Engineer: The target is the NAD-binding domain of a bacterial aspartate/homoserine dehydrogenase, possibly just one domain of the full protein. The binder is an 88-residue minibinder built from helices. Here are the starting sequences.
Target: MTEHNIAIVGLGRVGTVFLQRMLARREEGVNIVRVAQLSKTDGLKMAEEAGLPTGTIDDIVAEGSGVDVIFDLTGSPDVRQQLREKLAAAGNRHTVIAPESIARLMWTLMETGEDLPEVHAAGGY
Starting binder: GEEIIKEILEELKEVRKELDESPDAKKYPKYLKILDQLIEFFEELLGEDVSSLIKLLALLIGFVDEPYIKKFLKRILRRLEEDEAANQ

Co-folded model of the target and the binder:
């Protein structure tokens, strides 16, 4: 298994940094199917410039089993609950929601011994 | 299913303890951080299907740069895949 179809919800400070790293390593078997962001952020612009589909949480859920993993990087318990409810309503038992803690583990695993970036002040989203 | 996840979790905690007690622990704070985050990863997924864990772990492995960590995680992935196959 070498290809993963992922979606990213939330391109605030955390999501933007995560997307930037994912785009830099895009050839490693990851396909970003869609990103969802409500307001204009640097991350949304980055996604659009990279040619990634954008949209809403409903657009991501509509992809069905075409999405393996949804990264919820909003920091919002309400968004996480909406994702769970919408996947369940769609009968989707395939797609897994990866909370921010899992994205942070991926971030740590991608670091190669350089200084850790100033990842963020919490907030802004 | 859940029994294999608990076994892996106990192994991770043992490795974490052994590293923490090592004279080299202060040289490798990143490895302790990774182990703590892996333990959290398995704890958060303890109530989930093994198939969900396999999907997330397979994704994680694709981004691991350090070869010994990558080999370690691949071994765990194989154990999970074998358990899933045995339980259908």
């Amino acid at each position: 298994m070498t290809e993963h179809n992922i979606a990213i919800v939330g391109l605030g400070r955390v999501g933007t940094v995560f997307l930037q790293r994912m785009l830099a390593r895009r050839e490693e078997g990851v396909n970003i199917v869609r990103v969802a962001q409500l307001s204009k952020t640097d991350g949304l612009k980055m996604a659009e410039e990279a040619g990634l589909p954008t949209g809403t949480i409903d657009d991501i859920v509509a992809e069905g089993s075409g999405v393996d993993v949804i990264f919820d990087l909003t920091g919002s318990p309400d968004v996480r609950q909406q994702l769970r409810e919408k996947l369940a309503a769609a009968g989707n038992r395939h797609t897994v929601i990866a909370p921010e803690s899992i994205a942070r583990l991926m971030w740590t695993l991608m670091e190669t011994g350089e200084d850790l970036p100033e990842v963020h002040a919490a907030g802004g989203y | 299913g859940e029994e294999i996840i608990k076994e892996i979790l106990e192994e991770l905690k043992e490795v974490r303890k052994e590293l923490d007690e090592s004279p080299d622990a202060k040289k490798y704070p990143k490895y302790l951080k990774i182990l703590d985050q892996l333990i959290e990863f398995f704890e958060e997924l303890l109530g989930e299907d093994v198939s969900s864990l396999i999907k997330l772990l397979a994704l994680l492995i694709g981004f691991v740069d350090e070869p010994y960590i990558k080999k370690f995680l691949k071994r765990i992935l194989r154990r999970l895949e074998e358990d899933e196959a045995a339980n259908q």
What does the site look like?

Analyst: It is a largely greasy surface. Target strands supply His4, Ile6, Val30, Val69, Phe71 and Val96, and target helices supply Met22, Leu105, Met106, Leu109 and Met110. Charged residues, including Arg25, Glu28 and Glu111, sit among them. The binder covers this with helices 2 and 3 and the loop after helix 3. Every structure and every verdict on binding here is computed; none comes from an experiment.

Engineer: Start with Leu59Asn, in helix 3. The parent's Leu59 sits against the target's His4, Val69, Phe71 and Met106. Is the change an upgrade for binding?

Analyst: No, it's predicted to be a large downgrade, so the parent stays. Asn59 keeps only Val69, and neighbouring Ser52 and Lys55 each lose a contact. A polar side chain probably suits this nonpolar pocket badly.

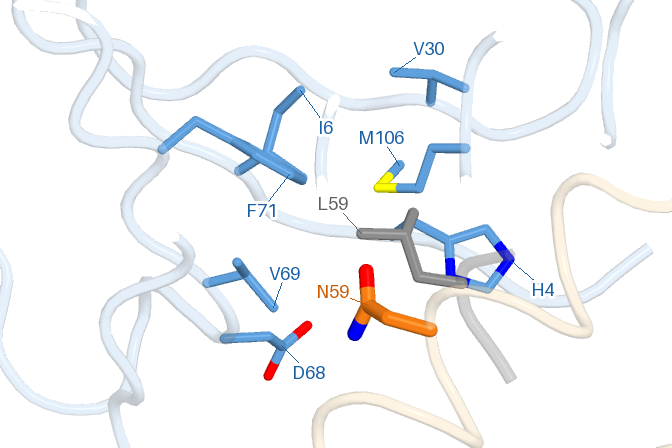
Close-up of Leu59Asn, with the old side chain gray, the new one orange and target residues blue, including His4, Val69, Phe71 and Met106. Each close-up shows one of several predicted models, with close polar atoms joined by dashes; the discussion ignores those that don't recur across predictions.

Engineer: Next, Leu60Phe with Phe63Lys, both in helix 3. Leu60 touches the target's Leu105, Met106 and Leu109. Phe63 fills a pocket of Met22, Arg25, Val30, Met106 and Met110, and its backbone hydrogen-bonds to Arg25. What outcome for binding would you anticipate?

Analyst: A steep predicted decline; the parent is unchanged. Phe60 keeps its contacts and adds Ile102. Lys63 hydrogen-bonds to the backbone of Glu28 but loses Met22 and Arg25. A positive charge in a greasy pocket beside an arginine is the likelier problem, though the two changes aren't separated.

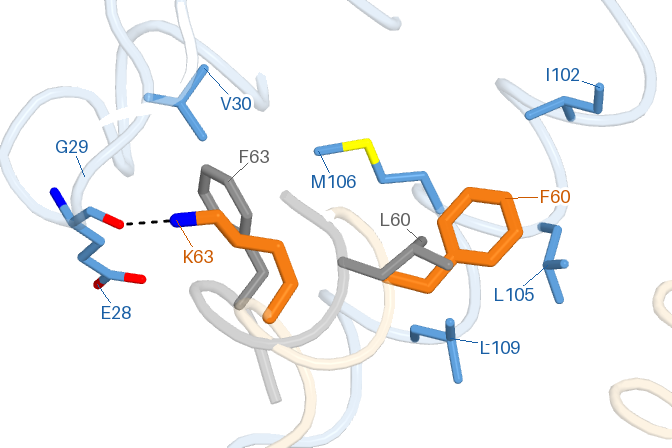
Close-up of Phe63Lys and Leu60Phe, with the target's Glu28, Val30, Leu105, Met106 and Leu109.

Engineer: Now four together: Leu12Ile, Lys30Tyr, Leu59Phe and Phe63Ala. Leu12 has no steady target contact, and Lys30 only grazes Thr108, Glu111 and Thr112. Leu59 and Phe63 fill the pockets already described. Would the set be worth keeping for binding?

Analyst: No, predicted binding declines with it, and the parent holds. Tyr30 gains contact with the target's Thr108, and Phe59 reaches Ile6 and Val30 while losing Val69. Ala63 hardly meets the target, and the whole binder shifts. Alanine may be too small for that pocket, but the set can't prove it.

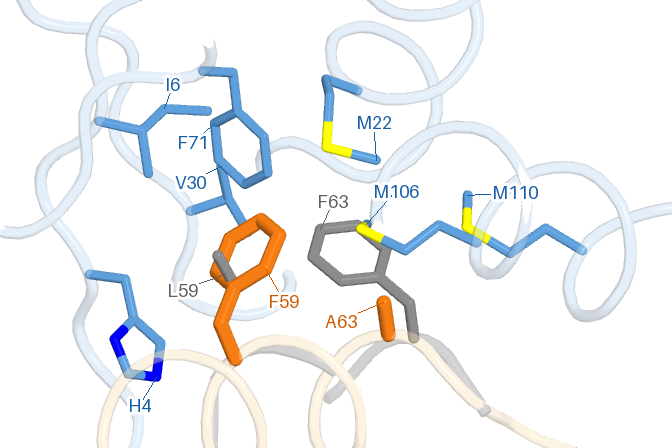
Close-up of Leu59Phe and Phe63Ala, with the target's His4, Met22, Val30, Phe71, Met106 and Met110.

Engineer: Take Glu40Met, Leu60Thr, Asp65Glu and Leu73Val. Glu40 grazes the target's Ser101, Leu73 grazes Leu109, and Asp65, in the loop, forms a salt bridge with Arg25. Leu60 is as before. Does this favour binding or disfavour it?

Analyst: It strongly disfavours binding, by prediction, and isn't carried forward. Thr60 loses Leu109, while Met40 and Val73 have no steady contact. Glu65 keeps the salt bridge but comes near the target's Glu28, where like charges should repel. These modest shifts don't fully explain so large a drop.

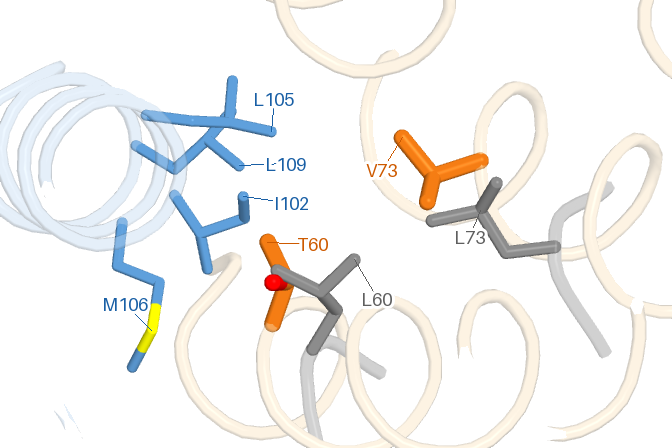
Close-up of Leu60Thr and Leu73Val, with the target's Ile102, Leu105, Met106 and Leu109.

Engineer: The next design combines Lys33Arg, Glu44Pro, Ala58Val and Phe63Leu. Lys33 rests on the target's Thr108, Glu44 hydrogen-bonds to Ser101, Ala58 grazes His4, and Phe63 is in its pocket. Is it an upgrade over the parent?

Analyst: No, it's a severe downgrade in the predictions, and the parent remains. The model can't settle on how this binder would sit, so there are no new contacts to read. Proline is a poor fit for most helices, which makes it one suspect among four.

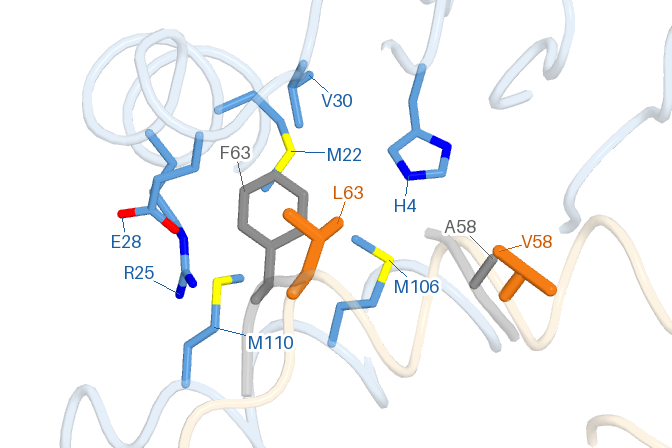
Close-up of Phe63Leu and Ala58Val, with the target's His4, Met22, Arg25, Val30, Met106 and Met110.

Engineer: Then Gln37Asp, Glu40Tyr, Leu60Trp and Asp65Ile. Gln37 lies on the target's Leu105 and hydrogen-bonds to Thr108; the other three have the roles already given. What would you anticipate for binding?

Analyst: A large decline is predicted, leaving the parent in place. Again no placement is reliable enough to describe contacts. Asp65Ile removes the negative charge that faces the target's Arg25, which may contribute, but the four can't be told apart.

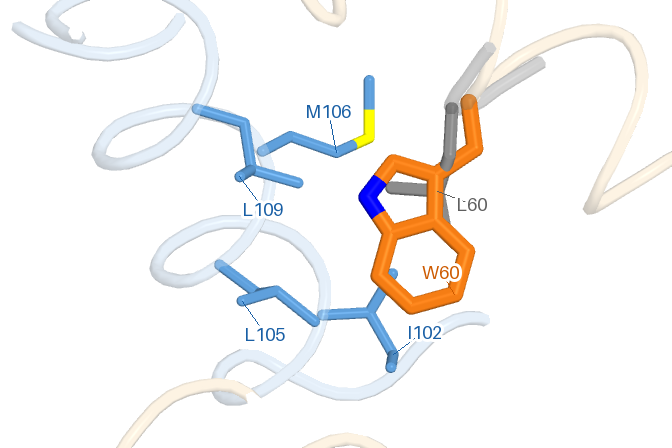
Close-up of Leu60Trp, with the target's Ile102, Leu105, Met106 and Leu109.

Engineer: A single change: Glu44Asp, in helix 2, where glutamate hydrogen-bonds to the target's Ser101. Would it be worth keeping for binding?

Analyst: Not especially; predicted binding barely changes, and the parent keeps glutamate. Asp44 retains the bond to Ser101 and also touches Pro99. The same charge on a slightly shorter side chain probably does much the same job.

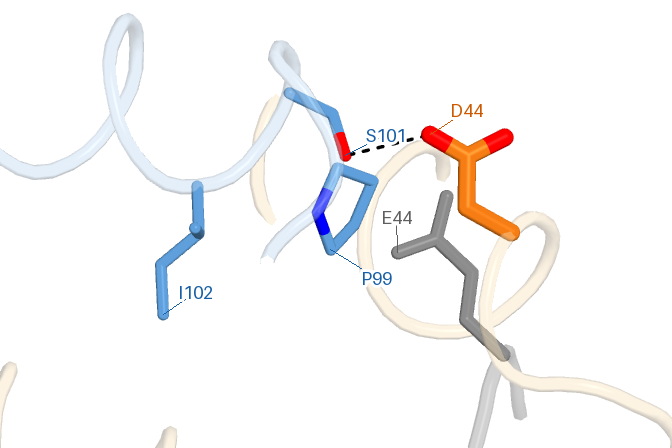
Close-up of Glu44Asp, with the target's Pro99, Ser101 and Ile102.

Engineer: Another single change: Gly62Thr, in helix 3. Glycine there only skims the target's Arg25 and Glu28. Does threonine favour binding or disfavour it?

Analyst: It favours binding, according to the predictions, and becomes part of the new parent. Thr62 hydrogen-bonds to the target's His4. Glycine has no side chain to offer, so the added polar group is the likely reason.

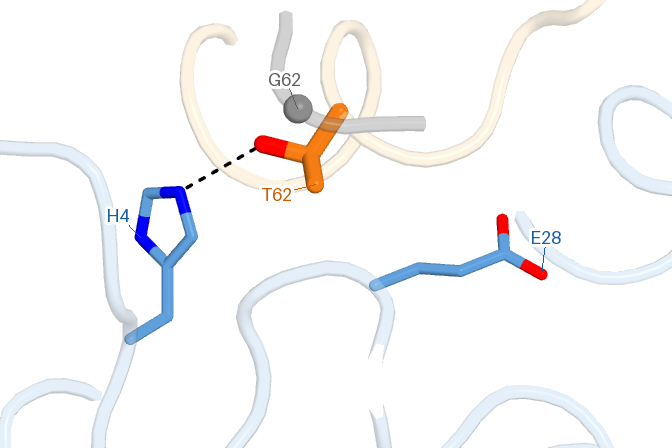
Close-up of Gly62Thr, with the target's His4 and Glu28.

Engineer: On that parent, try Val64Phe with Arg75Ile. Val64, in the loop, touches the target's Leu109; Arg75, in helix 4, has no steady contact. Is this an upgrade?

Analyst: No, a large downgrade is predicted, and neither change is kept. Phe64 still meets Leu109, and Ile75 touches nothing steadily. Elsewhere Leu56 gains Ala98 while Phe41 loses Leu105. The bulkier ring may crowd the loop, but the contacts alone don't account for the size of the fall.

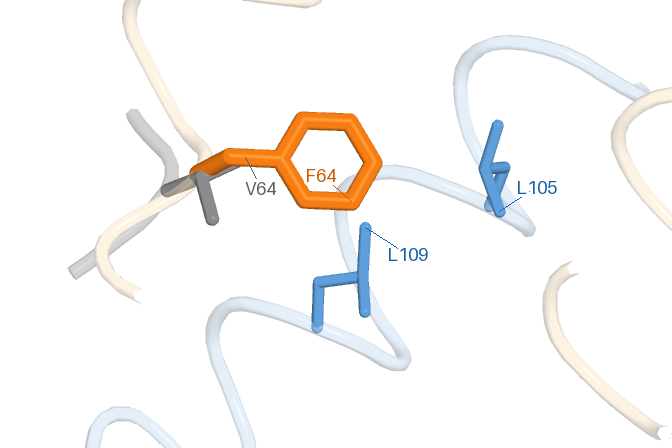
Close-up of Val64Phe, with the target's Leu105 and Leu109.

Engineer: Lys55Thr next, in helix 3. Lys55 hydrogen-bonds to the backbone of the target's His94 and lies against His94 and Val96. What outcome would you anticipate?

Analyst: Essentially no change is expected, so the parent keeps lysine. Thr55 touches only Val96. The lysine's hydrogen bond therefore seems to add little here, perhaps because the smaller side chain still suits Val96.

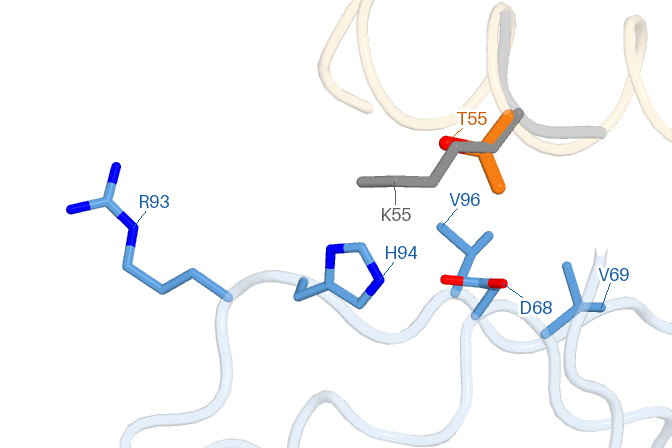
Close-up of Lys55Thr, with the target's Asp68, His94 and Val96.

Engineer: What about Lys55Ile with Leu60Ala? Lys55 is as just described, and Leu60 still touches the target's Leu105, Met106 and Leu109. Is the pair worth keeping for binding?

Analyst: Not especially; the predictions hardly move, and the parent stands. Ile55 rests on Val96, and Ala60 keeps only Met106. Phe41 loses Leu105, but Lys30 gains a salt bridge with the target's Glu111. That new charge pairing may offset the lost greasy contact.

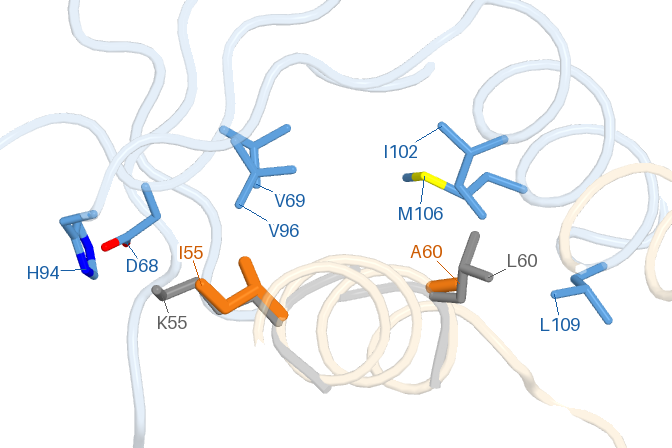
Close-up of Leu60Ala and Lys55Ile, with the target's His94, Val96, Met106 and Leu109.

Engineer: Now Ala58Thr with Leu60Phe. Ala58 grazes the target's His4, and Leu60 has its usual three partners. Does the pair favour binding or disfavour it?

Analyst: Neither, it seems, from the computed result, and the parent is retained. Thr58 makes fuller contact with His4, and Phe60 adds Ile102, but Leu59 loses Val69. The larger side chains may gain in one place what is lost in another.

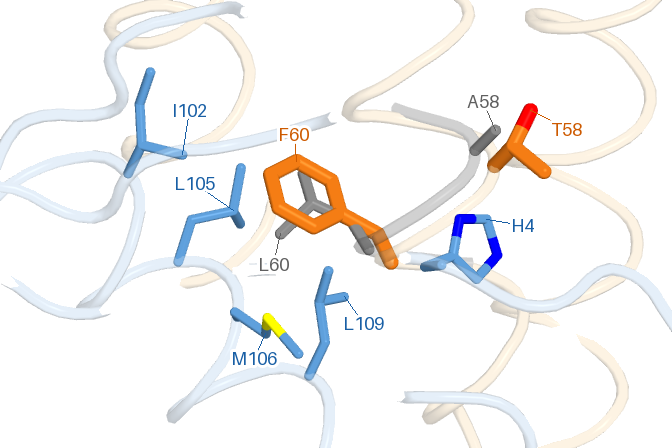
Close-up of Ala58Thr and Leu60Phe, with the target's His4, Ile102, Leu105, Met106 and Leu109.

Engineer: Four more: Lys30His, Leu45Tyr, Lys55Ile and Phe63Leu. Lys30 only grazes the target, Leu45 has no steady contact, and Lys55 and Phe63 are as described. Is this an upgrade over the parent?

Analyst: Yes, a predicted upgrade, and all four carry forward. His30 meets the target's Thr112 and Glu114. Tyr45 touches Ile102 and hydrogen-bonds to the backbone of Ile97. Ile55 reaches Asp68, His94 and Val96. Leu63 loses Met106 but keeps the rest of its pocket and the backbone bond to Arg25. Tyrosine, both aromatic and polar, plausibly helps, but the credit is shared.

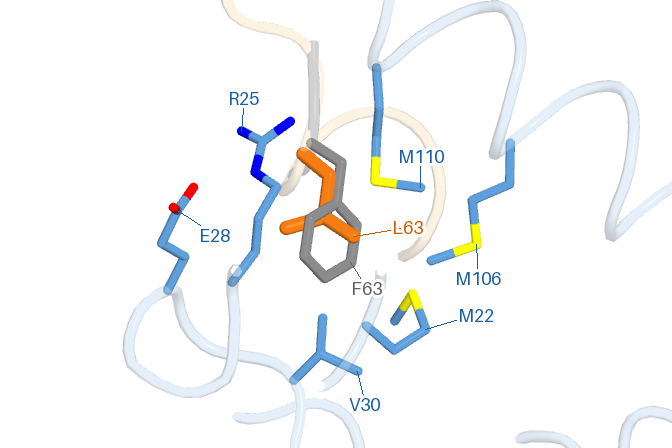
Close-up of Phe63Leu, with the target's Met22, Arg25, Val30, Met106 and Met110.

Engineer: From there, Tyr28Phe, Gln37His, Glu40Arg and Phe41Ile. Tyr28 touches the target's Leu116 and Pro117; Gln37 touches Leu105 and Thr108, with a hydrogen bond to Thr108. Glu40 grazes Ser101, and Phe41 covers Ile102 and Leu105. What would you anticipate?

Analyst: A marked decline, as modelled, so none of the four is adopted. Phe28 has no steady contact, His37 keeps only Leu105, Arg40 still grazes Ser101, and Ile41 keeps both partners. Losing the polar link to Thr108 may hurt, though no single change can be blamed.

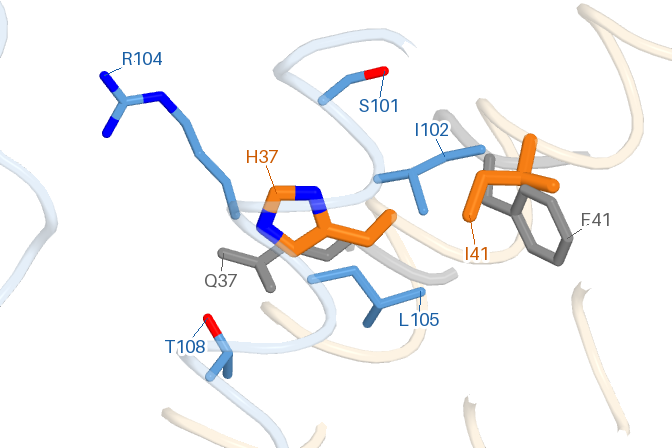
Close-up of Gln37His and Phe41Ile, with the target's Ser101, Ile102, Leu105 and Thr108.

Engineer: Consider Leu60Ala with Val64Ala. Leu60 touches the target's Leu105, Met106 and Leu109; Val64 touches Leu109. Would the pair be worth keeping for binding?

Analyst: Yes, predicted binding improves, and both enter the parent. Ala60 keeps only Met106, and Ala64 still meets Leu109. Leu59 loses Ile6 and Val30, yet Asp65 gains a backbone-to-backbone hydrogen bond with Leu109. Smaller side chains may let the loop settle better, but the pair shares the credit.

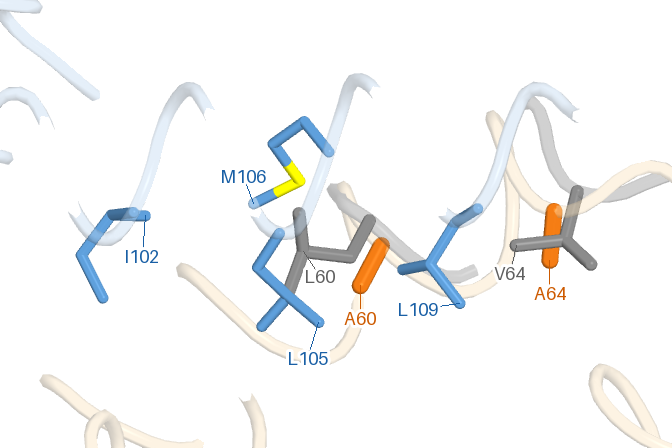
Close-up of Leu60Ala and Val64Ala, with the target's Leu105, Met106 and Leu109.

Engineer: And Gln37Tyr, Phe41Ile, Ile55Tyr and Asp65Ser? Gln37, Phe41 and Ile55 have the contacts already given. Asp65 has its salt bridge with the target's Arg25, the backbone bond to Leu109, and contact with Met110 and Glu111. Does the set favour binding or disfavour it?

Analyst: It disfavours binding in the predictions, and the parent stays. Tyr37 gains Arg104 but loses Thr108; Ile41 keeps its partners. Tyr55 hydrogen-bonds to His94 but loses Asp68. Ser65 keeps only the backbone bond. Losing the charge opposite Arg25 is a plausible cause, not an isolated one.

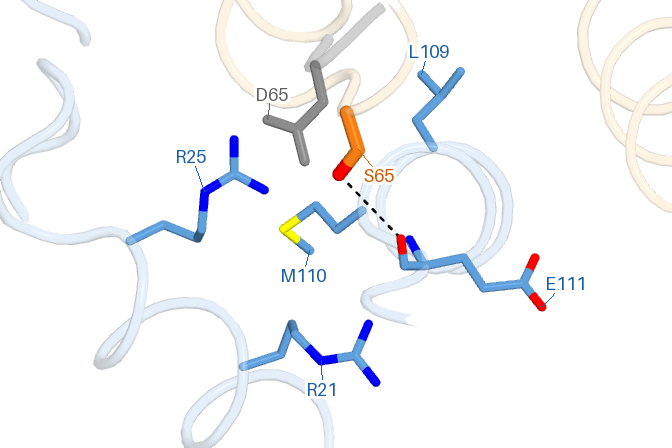
Close-up of Asp65Ser, with the target's Arg25, Leu109, Met110 and Glu111.

Engineer: So which design ends up best?

Analyst: The parent carrying Lys30His, Leu45Tyr, Lys55Ile, Leu60Ala, Gly62Thr, Phe63Leu and Val64Ala. It is predicted to be far better than the start.
Final binder: GEEIIKEILEELKEVRKELDESPDAKKYPHYLKILDQLIEFFEEYLGEDVSSLIILLALAITLADEPYIKKFLKRILRRLEEDEAANQ

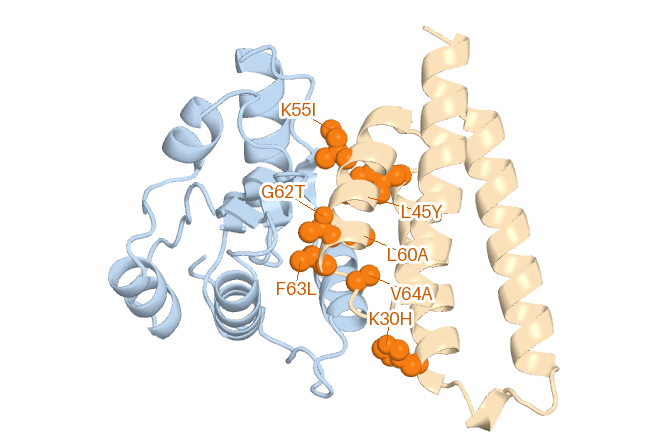
The whole final complex, target pale blue and binder pale orange, with side chains that differ from the start as orange spheres.

Engineer: What does this target want from a binder?

Analyst: The predictions favor a greasy core on helix 3. Position 59 wants leucine: asparagine alone costs a great deal, and phenylalanine appears only in a weaker set. Position 63 suits leucine or phenylalanine; lysine and alanine appear only in losing sets.

Position 62 gives the clearest gain, with threonine reaching the target's His4. Position 55 tolerates lysine, threonine or isoleucine. Position 60 accepts leucine, phenylalanine or alanine, while threonine and tryptophan occur only in failing sets. At 64, alanine sits in the best design and phenylalanine in a poor one.

On helix 2, tyrosine at 45 and histidine at 30 arrive with a gain, though shared. Keep glutamine at 37, since every replacement sits in a losing set, and an acid at 44. Phenylalanine at 41 is the safer choice, but isoleucine keeps the same contacts.

In the loop, keep aspartate at 65 to face the target's Arg25; glutamate, isoleucine and serine all come with losses. Above all, avoid putting polar or charged side chains into the greasy pockets, and avoid placing acids near the target's Glu28.